# Editing a nanobody against a bacterial dUTP diphosphatase

The site on this dUTP diphosphatase from Eubacteriales poses a mixed chemical problem. Its strands offer nonpolar side chains and polar backbone groups, while the surrounding loops carry both acidic and basic residues. A binder has to cover the greasy parts without stranding polar groups or crowding like charges together.

Target sequence: MKEIEVAVEICREGAKLPEYQNEWDSGMDVCAAEDVIIRPNETVIVPTGLKLAIPPGYEIQVRPRSGITLRTPLRISNSPGTIDAGYRDEVGIIITNTSAETGDSTEYYTVDSLGNKQGIYLIRKGDRIAQLVLQEVPRMRLKVVDSVAGIGTNRGGGFGSTGVNEREAKI

Starting nanobody: QVQLQESGGGLVQPGGSLRLSCAASGSISSSNIVGWYRQAPGKQREPVAISLSSGSTLYAEPVKGRFTISRDNAQNKVYLQMNSLKPEDTAVYYCWLQRGPFARSSWGQGTQVTVSS

All structures and binding outcomes here were computed, not measured. Numbering is sequential along each chain, rather than by an antibody scheme. Each trial edited the reference, the best design up to that point, and was compared with it.

In the starting model, the binder's Ile33, Ile50, Trp96 and Gln98 gathered around target Ile37. CDR2 reached target Arg39, Tyr108 and Ile120, while CDR3 met target Val36 and Ile45. Framework Tyr37 hydrogen-bonded to target Asp35.

## Trial 1: Ser31Asn + Leu58Ala + Tyr59Phe + Arg104Thr

With these four edits, predicted binding was much stronger. In CDR1, Asn31 made a backbone hydrogen bond to target Arg39, which serine had only grazed. In CDR2, Leu58 had rested on target Thr106, Tyr108 and Ile120, whereas the smaller alanine lay against Glu107 and Tyr108. Phe59 paired its backbone with that of target Thr106, and the binder's Pro47, Ile50 and Ala60 all gained contact with target Tyr108.

In CDR3, Thr104 made no lasting contact but removed a positive charge from beside target Arg12. Binder Ser105 lost its hydrogen bond to target Asp35. Less repulsion and a closer fit may both have helped, though the shares could not be separated. All four edits entered the reference.

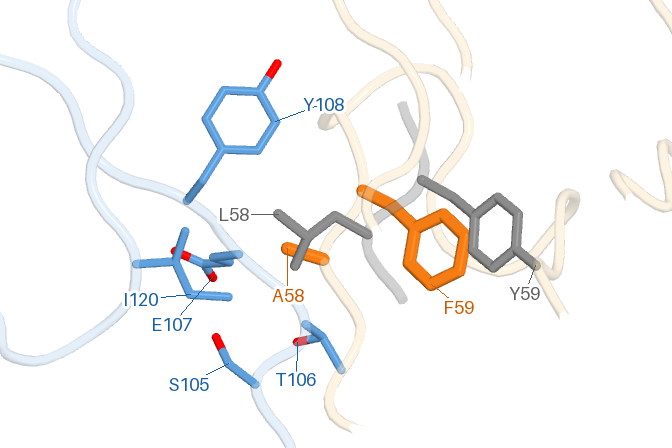
Leu58Ala and Tyr59Phe near target Thr106, Glu107 and Tyr108, with old side chains gray, new ones orange and target residues blue. In every panel, a dashed line is a polar contact in that particular model; the discussion ignores those that don't recur across predictions.

## Trial 2: Asn31Ser

Reversing the CDR1 edit with Asn31Ser weakened predicted binding. The backbone hydrogen bond to target Arg39 faded to a glancing touch, and the binder's Ala60 and Lys64 left target Tyr108 and Glu107. Asparagine therefore contributed in this setting, perhaps by influencing how the loop sat. It stayed in the reference.

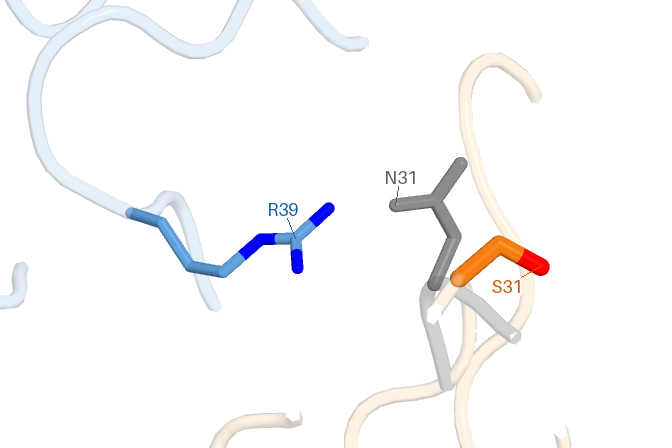
Asn31Ser beside target Arg39.

## Trial 3: Ser56Gln + Thr57His + Ala58Gln + Ala103Met

The modelled interface deteriorated sharply under this set, and no reliable binding geometry emerged. In the reference, binder Ser56 had hydrogen-bonded to the backbone of target Gly103, Thr57 had brushed target Ser105 and Thr106, and Ala58 had lain against target Glu107 and Tyr108. CDR3's Ala103 had touched target Val36. Every replacement was larger, so crowding was plausible, but no single edit could be blamed. None was kept.

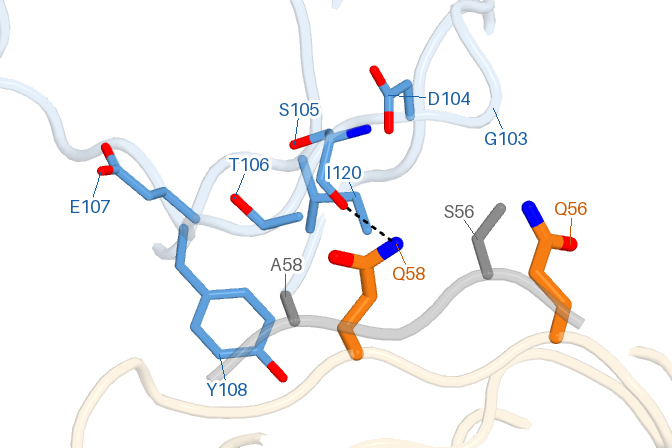
Ala58Gln and Ser56Gln along the target loop from Gly103 to Tyr108.

## Trial 4: Asn31Ser + Pro101Tyr + Phe102Tyr + Ala103Glu

Predicted binding fell steeply with this combination, which left the nanobody's placement uncertain. Binder Pro101 had shared a backbone hydrogen bond with target Ile45, and Phe102 had leaned on the same residue. Removing proline may have loosened CDR3, while Glu103 would have brought a charge toward nonpolar target Val36. Asn31Ser had already proved unfavorable alone. The reference stood.

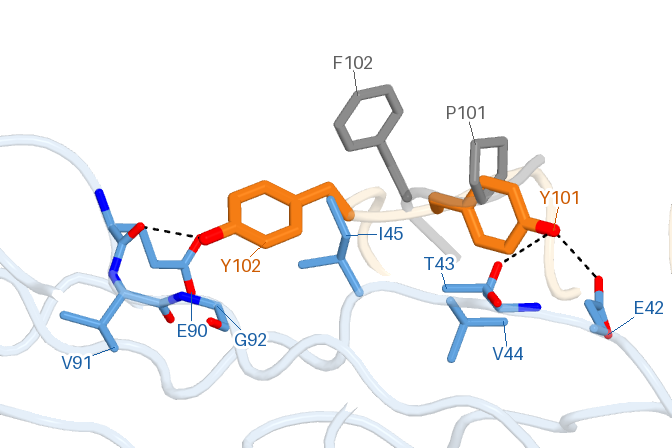
Phe102Tyr and Pro101Tyr near target Val44, Ile45 and Glu90.

## Trial 5: Asn31Tyr + Ile50Leu + Thr57Ser + Phe102Tyr

These edits left predicted binding about the same. Tyr31 gave up the hydrogen bond to target Arg39, but neighboring binder Asn32 gained contact with that arginine and a hydrogen bond to target Glu42. Leu50 stayed on target Ile37 while losing Tyr108, as binder Ala58 also did. Ser57 remained peripheral, and Tyr102 met target Ile45 as phenylalanine had.

Gains and losses may have cancelled. Tyr102 was tolerated here, making it a less likely cause of the previous result. The edits were not adopted.

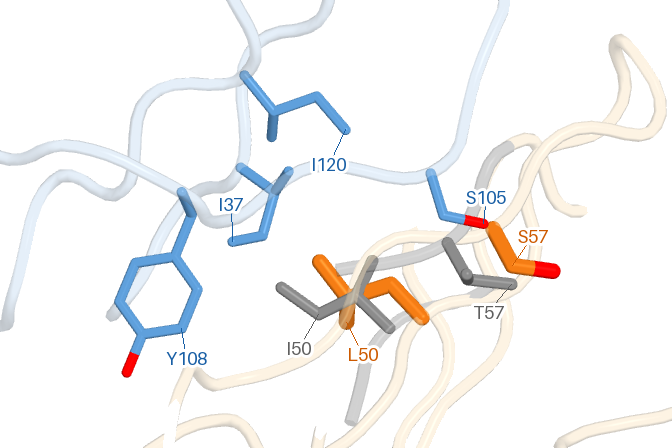
Ile50Leu and Thr57Ser near target Ile37, Ser105 and Tyr108.

## Trial 6: Leu52Glu

Leu52Glu made the modelled interface poorer. This CDR2 leucine had spanned target Arg39 and Ile120. Glutamate formed a salt bridge with the arginine but abandoned the isoleucine. Binder Thr57 also gained a hydrogen bond to target Ser105, and Phe102 reached target Pro47 and Glu90.

A salt bridge must repay the cost of stripping water from two charges, and this one apparently could not also make up for the lost nonpolar contact. Leucine was retained.

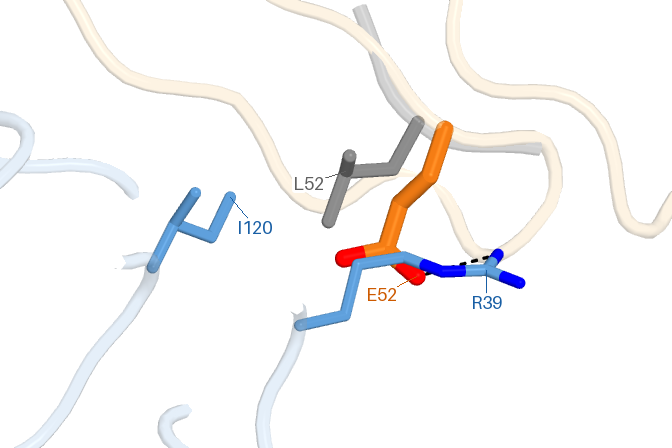
Leu52Glu with target Arg39 and Ile120.

## Trial 7: Leu52Ile + Gly55Leu + Pro101Glu + Ala103Gly

Together, these edits gave much weaker predicted binding. Ile52 kept both of leucine's partners and added a backbone hydrogen bond to target Arg39, while position 55 had no stable partner before or after. In CDR3, the backbone bond to target Ile45 moved from position 101 to Gly103, and the contact between position 103 and target Val36 vanished.

The binder's Ile50, Ala60 and Lys64 also lost contacts along target Glu107 and Tyr108. Changing proline and glycine positions may have reshaped the loops, but the cause was not isolated. The set was dropped.

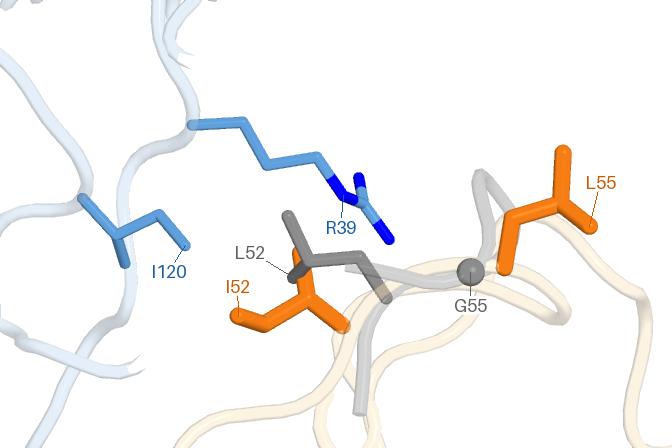
Leu52Ile and Gly55Leu, shown with target Arg39 and Ile120.

## Trial 8: Ala103Trp

Predicted binding was weaker with Ala103Trp. Alanine had touched target Val36, and the indole extended this to Val44 and Ile45. Farther away, however, binder Asn31 lost its bond to target Arg39 and Lys64 left target Glu107. The large ring may have won its local contacts by displacing the nanobody. Alanine remained.

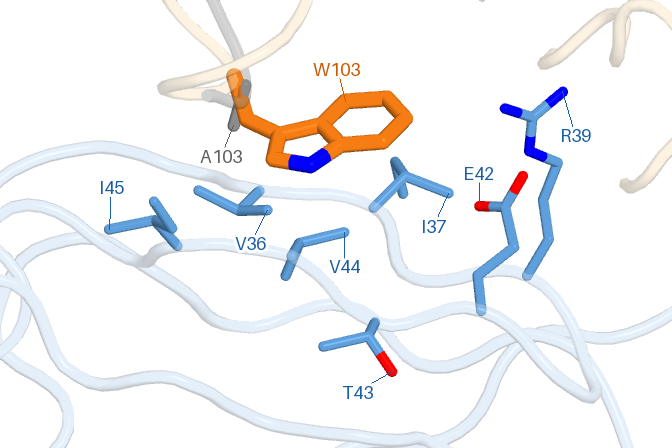
Ala103Trp among target Val36, Val44 and Ile45.

## Trial 9: Ile33His

The modelled interface improved with Ile33His in CDR1. Histidine preserved isoleucine's contacts with target Ile37 and Arg39 and added a hydrogen bond to target Glu42. A flat ring with polar nitrogens plausibly suited this border between nonpolar and charged surface.

Binder Ser54 gained contact with target Arg39, and Phe102 with target Pro47 and Glu90. The binder's Pro47 lost its hydrogen bond to target Tyr108, and Ala60 left that ring. Asn31's bond to target Arg39 also disappeared, so it was not indispensable. His33 joined the reference.

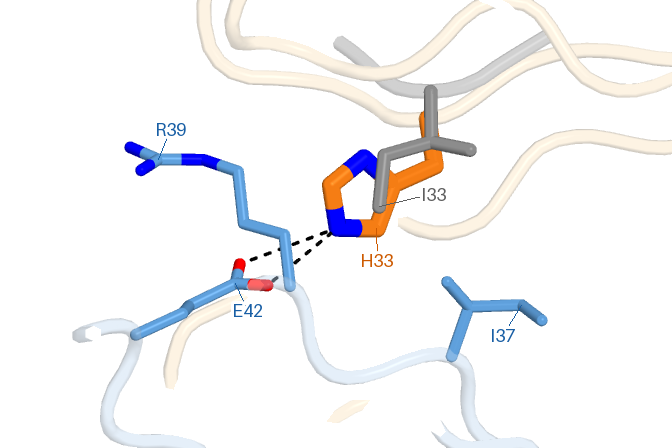
Ile33His next to target Ile37, Arg39 and Glu42.

## Trial 10: Ala103Val

Ala103Val strengthened predicted binding. In the new reference, Ala103 had touched target Val36 and paired its backbone with that of target Ile45. Valine kept both interactions, reached target Val44 and Pro47, and gained a backbone hydrogen bond to target Arg12. Its two added methyl groups probably filled a shallow nonpolar hollow, and branching next to the backbone may have favored a strand-like shape. Val103 was carried forward.

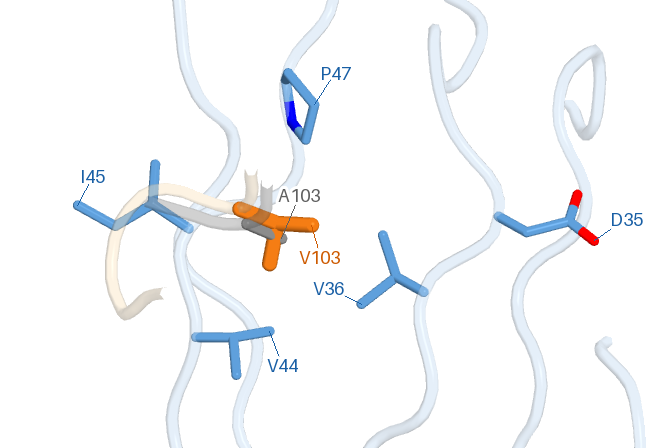
Ala103Val facing target Val36, Val44 and Pro47.

## Trial 11: Val103Met

After Val103Met, predicted binding was far weaker. Methionine held on to target Val36, Val44 and the Ile45 backbone, but lost Pro47 and the bond to Arg12. Binder Gln98 left target Val36 and gained a bond to the target Asp35 backbone, while Leu52 picked up target Arg39. A long, flexible chain seemed to fit the hollow less well than a compact one. Valine stayed.

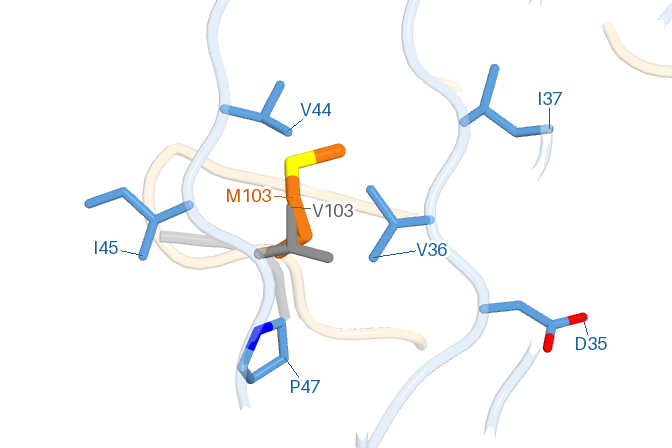
Val103Met near target Val36, Val44, Ile45 and Pro47.

## Trial 12: His33Lys + Gln98Asp + Pro101Val + Ser105Leu

This group badly degraded the modelled interface, leaving no trustworthy arrangement to inspect. Three of the replaced residues had made hydrogen bonds: His33 to target Glu42, Gln98 to the target Ile37 backbone, and Pro101 to the target Ile45 backbone. Ser105 had only skimmed target Glu34 and Asp35. Lys33 would have put a positive charge near target Arg39, and Asp98 a negative one near target Asp35. Either might have hurt, and all four edits were discarded.

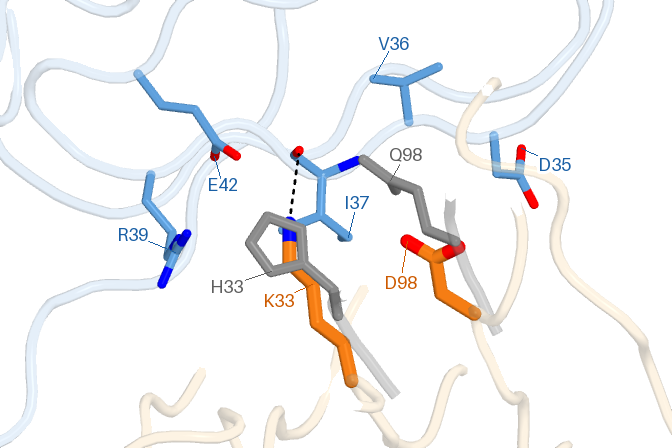
His33Lys and Gln98Asp near target Asp35, Ile37, Arg39 and Glu42.

## Trial 13: Ser53Thr

Ser53Thr made no appreciable difference to predicted binding. Both CDR2 residues hydrogen-bonded to target Arg39. Threonine preserved the hydroxyl, and its extra methyl found no new partner. The reference kept serine.

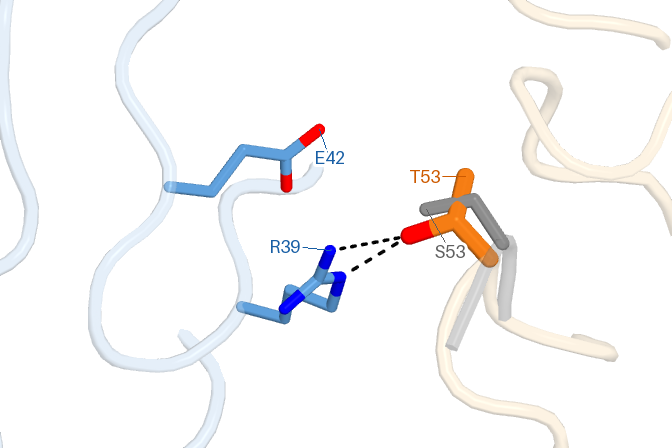
Ser53Thr near target Arg39 and Glu42.

## Trial 14: Gln98Glu

Gln98Glu sharply weakened predicted binding, and the complex could no longer be modelled with confidence. The CDR3 glutamine had lain against target Val36 and hydrogen-bonded to the backbone of target Ile37. Glutamate has nearly the same shape, but it cannot donate a side-chain hydrogen bond and would carry charge into a sheltered spot. The neutral amide was probably what mattered, and it was retained.

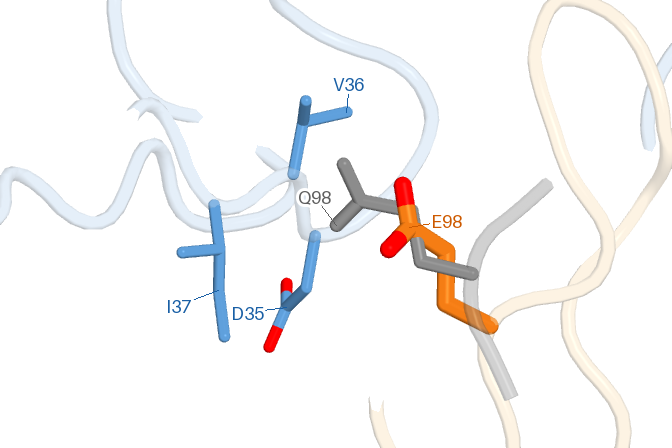
Gln98Glu beside target Asp35, Val36 and Ile37.

## Trial 15: His33Gln

With His33Gln, the modelled interface deteriorated greatly and no dependable placement was found. Glutamine could in principle have donated a hydrogen bond to target Glu42, as histidine had. Since nonpolar isoleucine had supported an interface, the likelier deficit was in covering target Ile37 and Arg39 with a flexible, polar chain. Histidine remained.

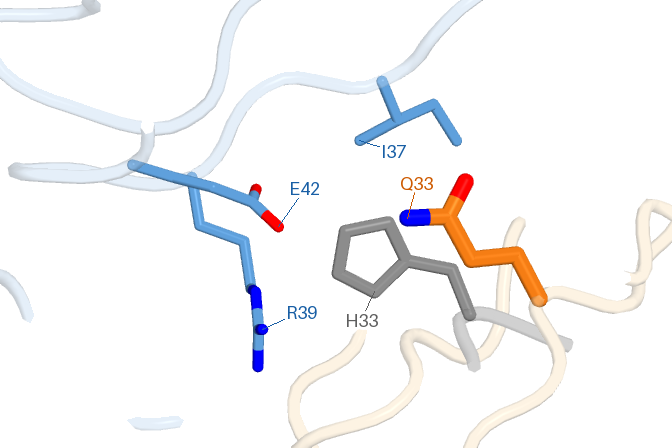
His33Gln with target Ile37, Arg39 and Glu42.

## Trial 16: Val103Leu

Predicted binding was much weaker for Val103Leu, with no convincing bound geometry. Leucine is just one carbon larger, but it branches farther from the backbone. It may have been too long to sit among target Val36, Val44 and Pro47 while preserving the backbone bond to Ile45. Valine was kept.

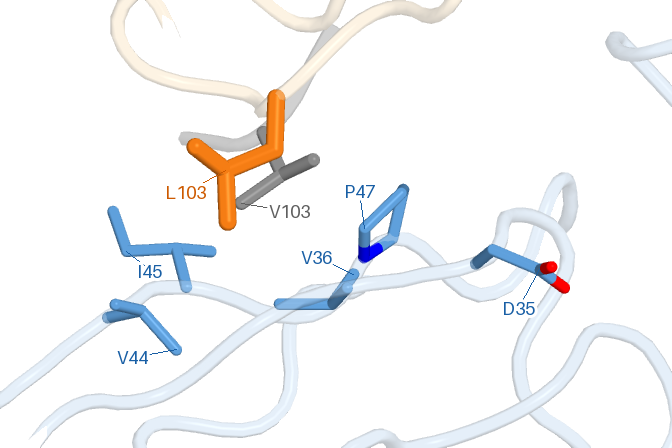
Val103Leu near target Val36, Val44, Ile45 and Pro47.

## The resulting design

The best design came from trial 10 and carried Ser31Asn + Ile33His + Leu58Ala + Tyr59Phe + Ala103Val + Arg104Thr. Its interface was modelled with confidence, and its predicted binding was far stronger than that of the start.

Final nanobody: QVQLQESGGGLVQPGGSLRLSCAASGSISSNNHVGWYRQAPGKQREPVAISLSSGSTAFAEPVKGRFTISRDNAQNKVYLQMNSLKPEDTAVYYCWLQRGPFVTSSWGQGTQVTVSS

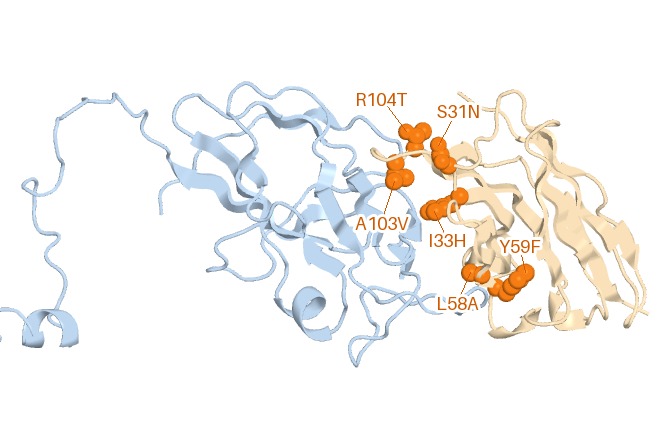
The whole final complex, with the target pale blue, the binder pale orange and side chains that differ from the start as orange spheres.

## What this target wants from a binder

The predictions favored an interface centered on target Val36, Ile37 and Ile45. Binder Ile50 and Trp96 covered target Ile37, while Gln98 supplied a neutral amide to its backbone. Pro101 and Val103 bonded to the target Ile45 backbone, with aromatic Phe102 between them. Position 103 did best with compact, branched valine.

Around target Arg39, the models preferred histidine at binder position 33, able both to pack and to bond to target Glu42. They accepted either small hydroxyl residue at 53 and favored a nonpolar side chain at 52 against target Ile120. Framework Tyr37 held target Asp35, and framework Pro47 rested on target Tyr108 and Leu122. Asparagine beat serine at 31 where tested, whereas Ala58, Phe59 and Thr104 were supported only as part of a group.

The predictions argued against acidic residues at binder positions 52 and 98, glutamine at 33, and leucine, methionine or tryptophan at 103. An extra salt bridge or a larger side chain did not help when existing contacts were lost in exchange.